# Side-chain variation at the interface between a nanobody and PhoP

A binder to this site on PhoP, an alkaline phosphatase synthesis transcriptional regulatory protein from Nitrososphaeria, faced a mixed chemical problem. It had to cover a patch of leucines and phenylalanines while providing partners for nearby carboxylates, hydroxyls and exposed backbone, all of which are costly to remove from water. Nothing was tested at the bench; both the structures and the effects on binding were computed.

Target sequence: MSLKDANPSSSSSHSIVIVDDEMELASLFKTFLTNVGYDAISFSDPLLALEYFKETPDNHSILITDMRMPGICGIELARKIREENDKIKIFLMTAFDIVDLKNHPDYNAAKIDRLLQKPVRFSELREMINNELKN

Starting nanobody: EVQLVESGGGLVQPGRSLTLSCAASGFTFSNVVMTWYRQAPGKQRELVAFINSVSIKYLDSVKGRFTISRDNAKNSIYLQMNSLRPEDTALYYCAAATFADADVLEPVRYWGQGTQVTVSS

Computed backbone of the complex, before any changes:
Amino acid sequence: MSLKDANPSSSSSHSIVIVDDEMELASLFKTFLTNVGYDAISFSDPLLALEYFKETPDNHSILITDMRMPGICGIELARKIREENDKIKIFLMTAFDIVDLKNHPDYNAAKIDRLLQKPVRFSELREMINNELKN
Amino acid sequence: EVQLVESGGGLVQPGRSLTLSCAASGFTFSNVVMTWYRQAPGKQRELVAFINSVSIKYLDSVKGRFTISRDNAKNSIYLQMNSLRPEDTALYYCAAATFADADVLEPVRYWGQGTQVTVSS
């Protein structure tokens, strides 16, 4: 029997933040993850997501963002979030080849933890999420 | 085959109410976002409301006047439209966004043919 762990407030929450500029798709991903047991929040405006992270820097374990979005792309969003939080795990969903992504000027500073090549298999996504949420 | 069939449109006077229905077939509701869109002549299609198992969202101009709801047993969604205004005149579309496969997270969208709502004195 393991000992009780002292938990900082809300550290037992496994919050996933989803960013996809297509509002219905952001909601579809959120609903899917919620239905399979994850705690997920979604945004369709990457600037609102960035503001949310500034207000709640320690509440989230995983960011899943689409690469192609108007205004600010997924790599640029990831870089900006790294200015506020260097511990969150960042998954980037992309249709592009990895070579093209690594040519992006923000790629190294974004510190992407996982690249999700579209189409994404849920079995693979689940494994990646679970690996990143374990201690 | 996926089908979305809207009904309930018509000609009404300003201030009156209508209820739109959208019957869906060919998929299950467990992982779907159902949306009402509308398009007036010469304008871009705009999202009016969507619903899924965890959230509801409305276009700001219809908040407090329109209500989206769903009946999972009938695979149907509804749009109750109260206090209708001439600017609500449009062809109203039902749409569904879902994943085509249980293990492949590739979104697909399906569209109905639309039902006309005309608000005029």
């Amino acid at each position: 029997m393991s000992l009780k762990d002292a938990n900082p407030s809300s550290s037992s929450s496994h919050s996933i933040v989803i960013v996809d500029d297509e509002m219905e798709l952001a909601s579809l991903f959120k609903t899917f993850l919620t239905n399979v047991g994850y705690d997920a929040i979604s945004f369709s405006d990457p600037l609102l997501a960035l503001e949310y992270f500034k207000e709640t820097p320690d509440n989230h374990s995983i960011l899943i963002t689409d690469m192609r979005m108007p205004g600010i792309c997924g790599i640029e969003l990831a870089r900006k979030i790294r200015e506020e939080n260097d511990k969150i795990k960042i998954f980037l969903m992309t249709a592009f080849d990895i070579v093209d992504l690594k040519n992006h000027p923000d790629y190294n500073a974004a510190k992407i933890d996982r690249l999700l090549q579209k189409p994404v298999r849920f079995s693979e996504l689940r494994e990646m999420i679970n690996n990143e949420l374990k201690n | 085959e996926v089908q979305l069939v809207e009904s309930g449109g018509g000609l009404v006077q300003p201030g009156r109410s209508l209820t739109l229905s959208c019957a869906a077939s060919g998929f299950t509701f467990s992982n779907v976002v159902m949306t009402w869109y509308r398009q007036a002549p010469g304008k871009q299609r705009e999202l009016v409301a969507f619903i899924n198992s965890v959230s509801i969202k409305y276009l700001d101009s219809v908040k407090g006047r329109f209500t989206i709801s769903r009946d999972n047993a009938k695979n149907s969604i509804y749009l109750q439209m109260n206090s209708l205004r001439p600017e609500d005149t449009a062809l109203y579309y039902c749409a569904a966004a879902t994943f085509a496969d249980a293990d492949v997270l590739e979104p697909v969208r399906y569209w109905g043919q639309g039902t006309q709502v005309t608000v005029s004195s």

Residues were numbered sequentially along each chain, without an antibody numbering scheme. In the starting model, the binder's CDR1 and CDR2 loops lay against the target helix spanning Met23 to Asn35, while CDR3 contacted both this helix and the target segment from Pro119 to Ser123. All mutations were in the binder, and each mutant was compared with its parent, the best design up to that point.

## 1. Leu105Val

Leu105, in CDR3, rested against target Phe29, Phe32, Val120 and Phe122 and shared a backbone hydrogen bond with Val120. With valine, the design ranked far lower. No reliable pose emerged, but the shorter, β-branched side chain probably could not fill this hydrophobic pocket.

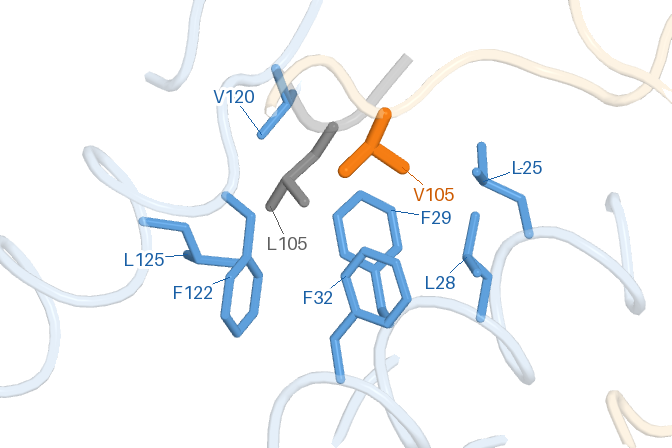
Leu105Val near target Phe29, Phe32 and Phe122, with the old side chain in gray, the new one in orange and target residues in blue. Here and below, any dashes link polar atoms that lie close in one sampled model; the text follows the consensus of the predictions, so the two can differ.

## 2. Leu105Tyr

The same pocket leucine was next replaced by tyrosine. This mutant outperformed the starting design in silico and became the parent. Tyr105 kept the backbone bond and the contacts with target Phe29 and Phe122, and also reached Met93 and Lys118. The ring's reach apparently outweighed the loss of a salt bridge between binder Asp103 and target Arg121.

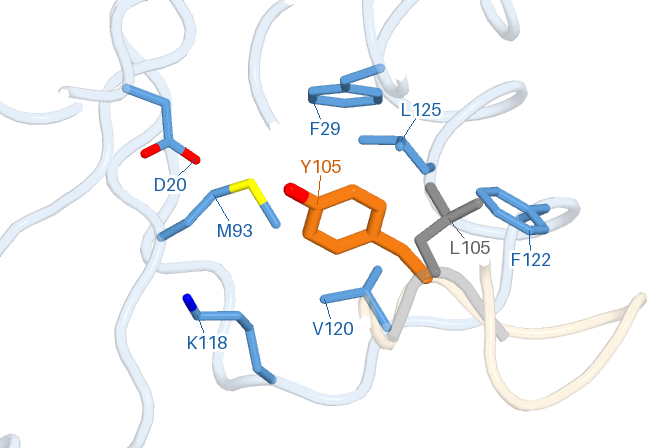
Leu105Tyr among target Phe29, Met93, Lys118 and Phe122.

## 3. Asp103Tyr and Arg109Ser

In CDR3, Asp103 shared a backbone hydrogen bond with target Phe122, while Arg109 formed salt bridges with target Glu22 and Glu24. Replacing both was strongly disfavored by the calculation. The complex could not be modelled with confidence. Lost charge pairing was a plausible cause, although the two effects could not be separated.

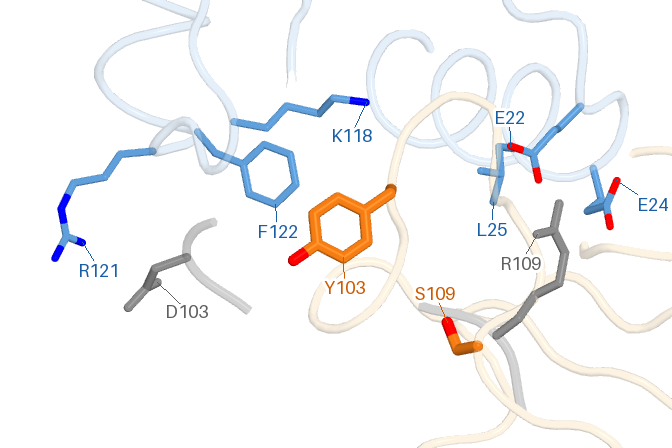
Asp103Tyr and Arg109Ser laid onto the parent's pose, with target Glu22, Glu24, Arg121 and Phe122.

## 4. Arg109Pro

Arg109, which touched target Leu25 as well as the two glutamates, was now changed alone. Proline was predicted to be severely damaging, and the binder's placement was uncertain. Proline cannot pair with carboxylates, and its ring may also have distorted the base of CDR3.

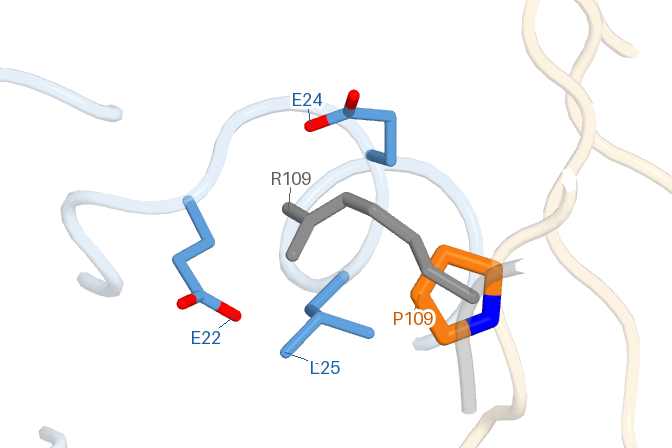
Arg109Pro beside target Glu22, Glu24 and Leu25.

## 5. Phe99Ile

Phe99, in CDR3, lay against target Leu28, Phe32 and Phe122. The isoleucine mutant ranked lower than the parent. It retained the contacts with Leu28 and Phe122 but lost Phe32, suggesting that a smaller aliphatic group covered this surface less well than a flat ring.

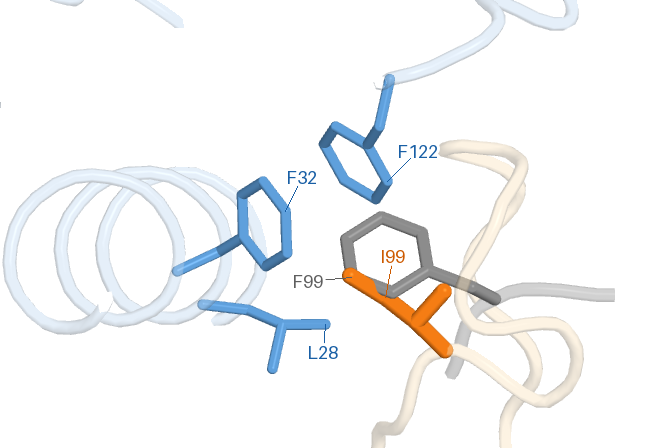
Phe99Ile with target Leu28, Phe32 and Phe122.

## 6. Val54Gln

Val54, in CDR2, only grazed target Thr31. The calculation favored glutamine, which was carried forward alongside Tyr105. Gln54 packed against Thr31 and hydrogen-bonded to target Thr34, so a longer, polar side chain seemed to suit this hydroxyl-bearing stretch of helix. Binder Leu47 also came into contact with target Glu24.

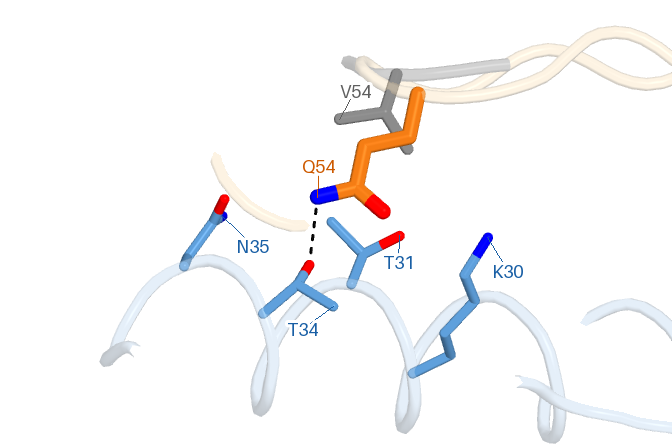
Val54Gln near target Lys30, Thr31, Thr34 and Asn35.

## 7. Asn52Leu and Phe99Trp

Asn52, in CDR2, hydrogen-bonded to target Ser27 and Thr31, and binder Phe99 contacted target Leu28 and Phe122. The double mutant underperformed in silico. Trp99 added target Phe29, but Leu52 offered only nonpolar packing, and binder Gln54 lost its contacts with both threonines. The missing hydrogen bonds may have been responsible, although a cost from the larger ring could not be excluded.

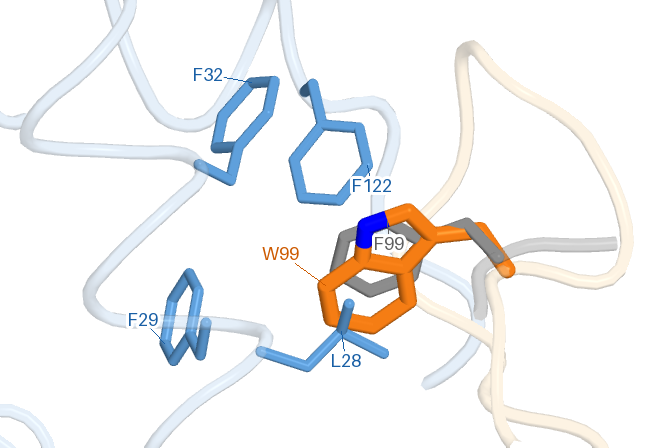
Phe99Trp with target Leu28, Phe29, Phe32 and Phe122.

## 8. Tyr105Phe

This mutation removed the hydroxyl from Tyr105, which sat among target Phe29, Met93, Val120 and Phe122. The change was predicted to be damaging. Phe105 kept the backbone bond and exchanged target Phe122 for Phe32 and Leu125. The hydroxyl may have helped to orient the ring, although it made no identified hydrogen bond to the target in the parent.

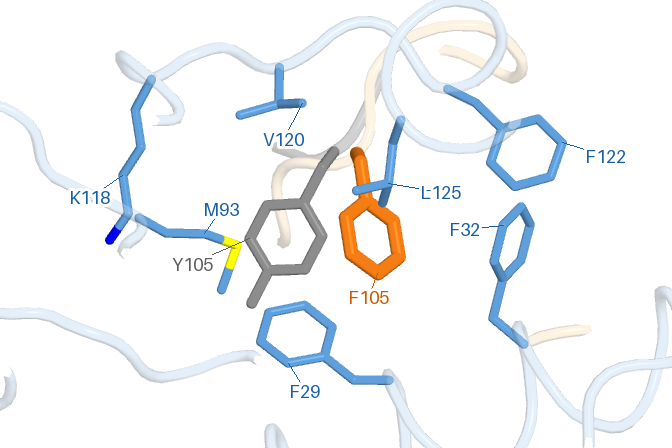
Tyr105Phe among target Phe29, Phe32, Met93, Phe122 and Leu125.

## 9. Asp103Leu

Leucine replaced Asp103, whose only contact in the parent was its backbone bond to target Phe122. The mutant ranked far lower. That bond survived, and binder Tyr105 even gained a hydrogen bond to target Asp20, while binder Val33 lost contact with target Ser27. These changes did not explain so large a penalty.

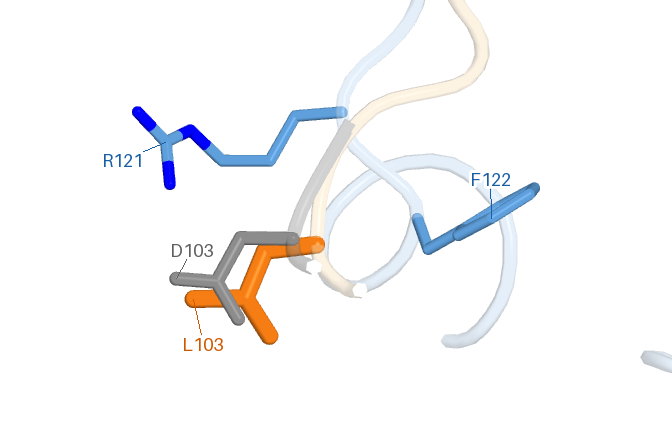
Asp103Leu beside target Arg121 and Phe122.

## 10. Asn31Phe and Phe99Val

Asn31, in CDR1, made marginal contact with target Leu28 and Phe32, while binder Phe99 covered target Leu28 and Phe122. Together, the mutations were heavily disfavored by the calculation, which yielded no dependable pose. A cost from shrinking position 99 would agree with the isoleucine result, but added bulk at position 31 could also have contributed.

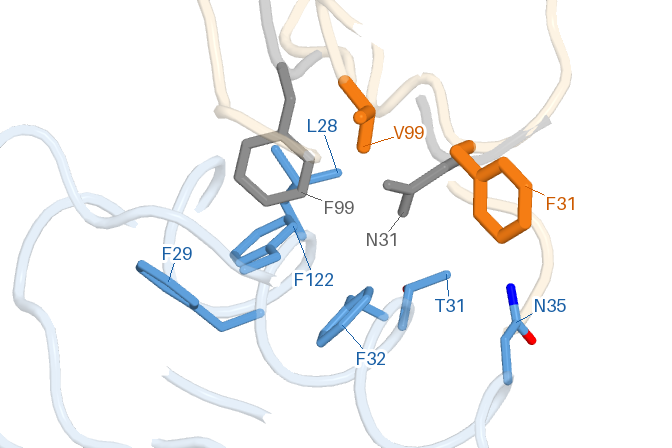
Asn31Phe and Phe99Val near target Leu28, Thr31, Phe32 and Phe122.

## 11. Arg109Tyr

Tyrosine took the place of the arginine that bridged target Glu22 and Glu24. In silico, this mutant underperformed by a wide margin. Tyr109 hydrogen-bonded to Glu22, but both salt bridges were gone. Taken with the proline and serine mutants, this pointed to a need for positive charge here.

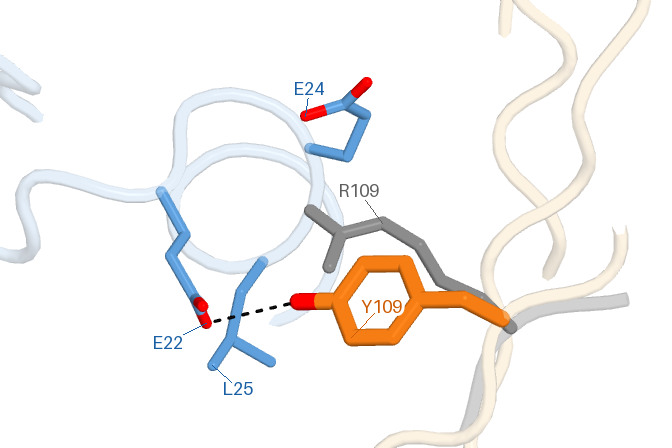
Arg109Tyr with target Glu22, Glu24 and Leu25.

## 12. Asn52Asp and Tyr105Asn

Binder Asn52 bonded to target Ser27 and Thr31, and binder Tyr105 occupied the hydrophobic pocket. Changing both was predicted to be highly damaging. The pose shifted, and although Asp52 formed a salt bridge with target Lys30, Asn105 no longer touched target Met93 or Phe122. Binder Gln54 also left the threonines. An underfilled pocket was a likely contributor, but neither mutation was examined alone.

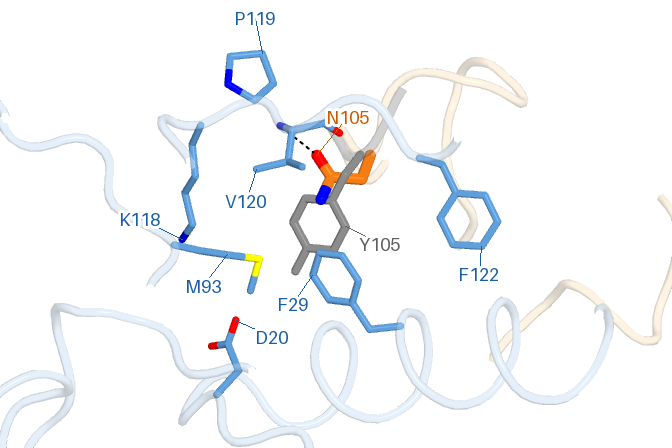
Tyr105Asn among target Phe29, Met93, Val120 and Phe122.

## 13. Ala97Leu and Ala102Glu

Both CDR3 alanines made only glancing contact, Ala97 with target Glu24, Leu25 and Leu28, and Ala102 with target Phe122. The pair of mutations was predicted to be advantageous, and the mutant became the parent. Leu97 packed against all three of its neighbors, whereas Glu102 remained peripheral, and binder Arg109 lost its bridge to target Glu22. The contacts suggested that leucine filled a gap, though no mutant isolated its contribution.

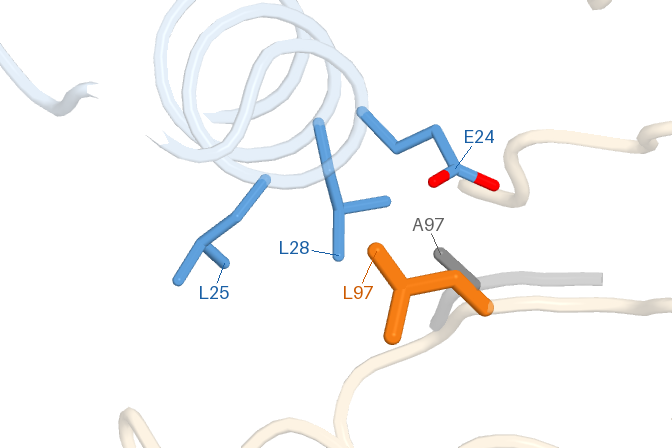
Ala97Leu beside target Glu24, Leu25 and Leu28.

## 14. Thr98Ser and Phe99Lys

In CDR3, Thr98 brushed target Leu28, and Phe99 now contacted target Leu25, Leu28, Phe29 and Phe122. The double mutant ranked much lower. It adopted a different pose, in which neither new residue held a consistent contact. Burying a charged lysine in that nonpolar patch would probably have been costly; the serine's role was unresolved.

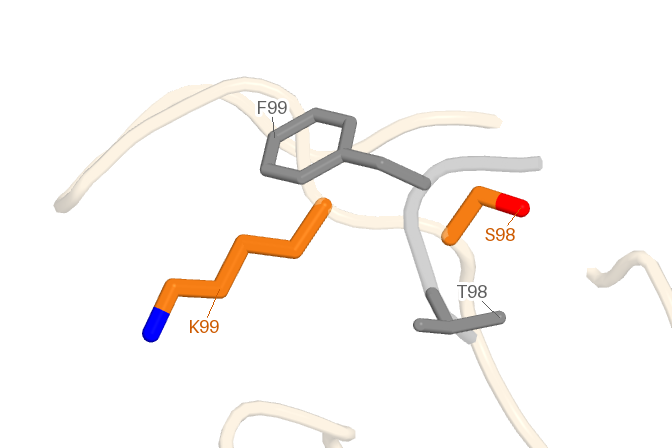
Thr98Ser and Phe99Lys, with the parent laid onto the mutant's pose.

## 15. Tyr105Trp

Tyr105 lay against target Leu25, Phe29, Met93, Val120 and Phe122. Tryptophan was disfavored by the calculation. It kept the backbone bond and gained target Phe32, Leu33 and Leu125, but lost Leu25 and Met93. Binder Phe99 also lost target Leu25 and Phe122, suggesting that the bulkier indole disturbed neighboring packing.

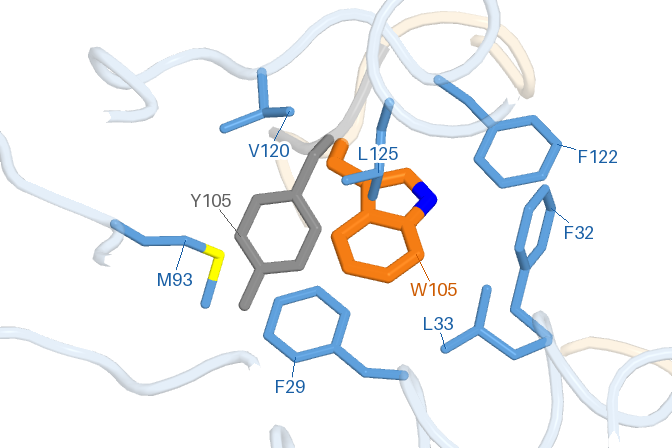
Tyr105Trp among target Phe29, Phe32, Leu33, Met93 and Leu125.

## The highest-ranked design and the preferences of the site

The best design combined Val54Gln, Ala97Leu, Ala102Glu and Leu105Tyr. It ranked far higher than the starting nanobody, and its interface was predicted with confidence.

Final sequence: EVQLVESGGGLVQPGRSLTLSCAASGFTFSNVVMTWYRQAPGKQRELVAFINSQSIKYLDSVKGRFTISRDNAKNSIYLQMNSLRPEDTALYYCAALTFADEDVYEPVRYWGQGTQVTVSS

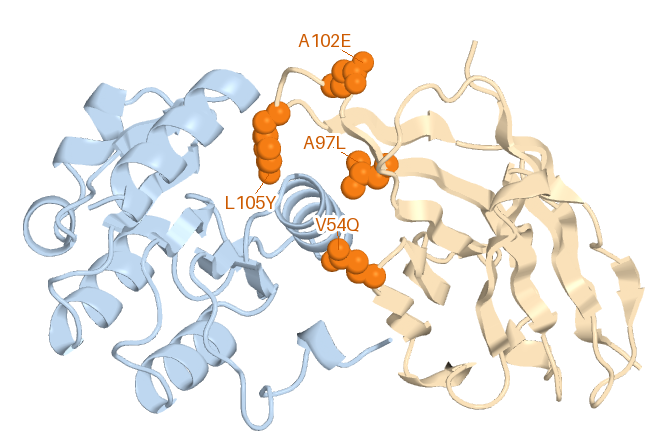
The final complex, with the target in pale blue, the binder in pale orange and side chains that differ from the start as orange spheres.

The predictions favored a closely fitted hydrophobic core supplied by CDR3. Tyrosine was preferred at binder position 105, where it reached target Met93 and bonded through its backbone to target Val120. Phenylalanine was preferred at position 99, over target Leu28 and Phe122. Binder Leu97, favored in combination with Glu102, extended this packing along the target helix.

Around that core, the predictions favored polar partners: arginine at binder position 109 for target Glu24, and glutamine at 54 for target Thr31 and Thr34. They also supported retaining binder Asp103, for unclear reasons, and more tentatively Asn52, which was never changed alone. The changes to avoid were neutralizing position 109, making position 103 hydrophobic and shrinking either aromatic side chain. Added bulk was no general remedy, since both tryptophan mutants ranked below their parents.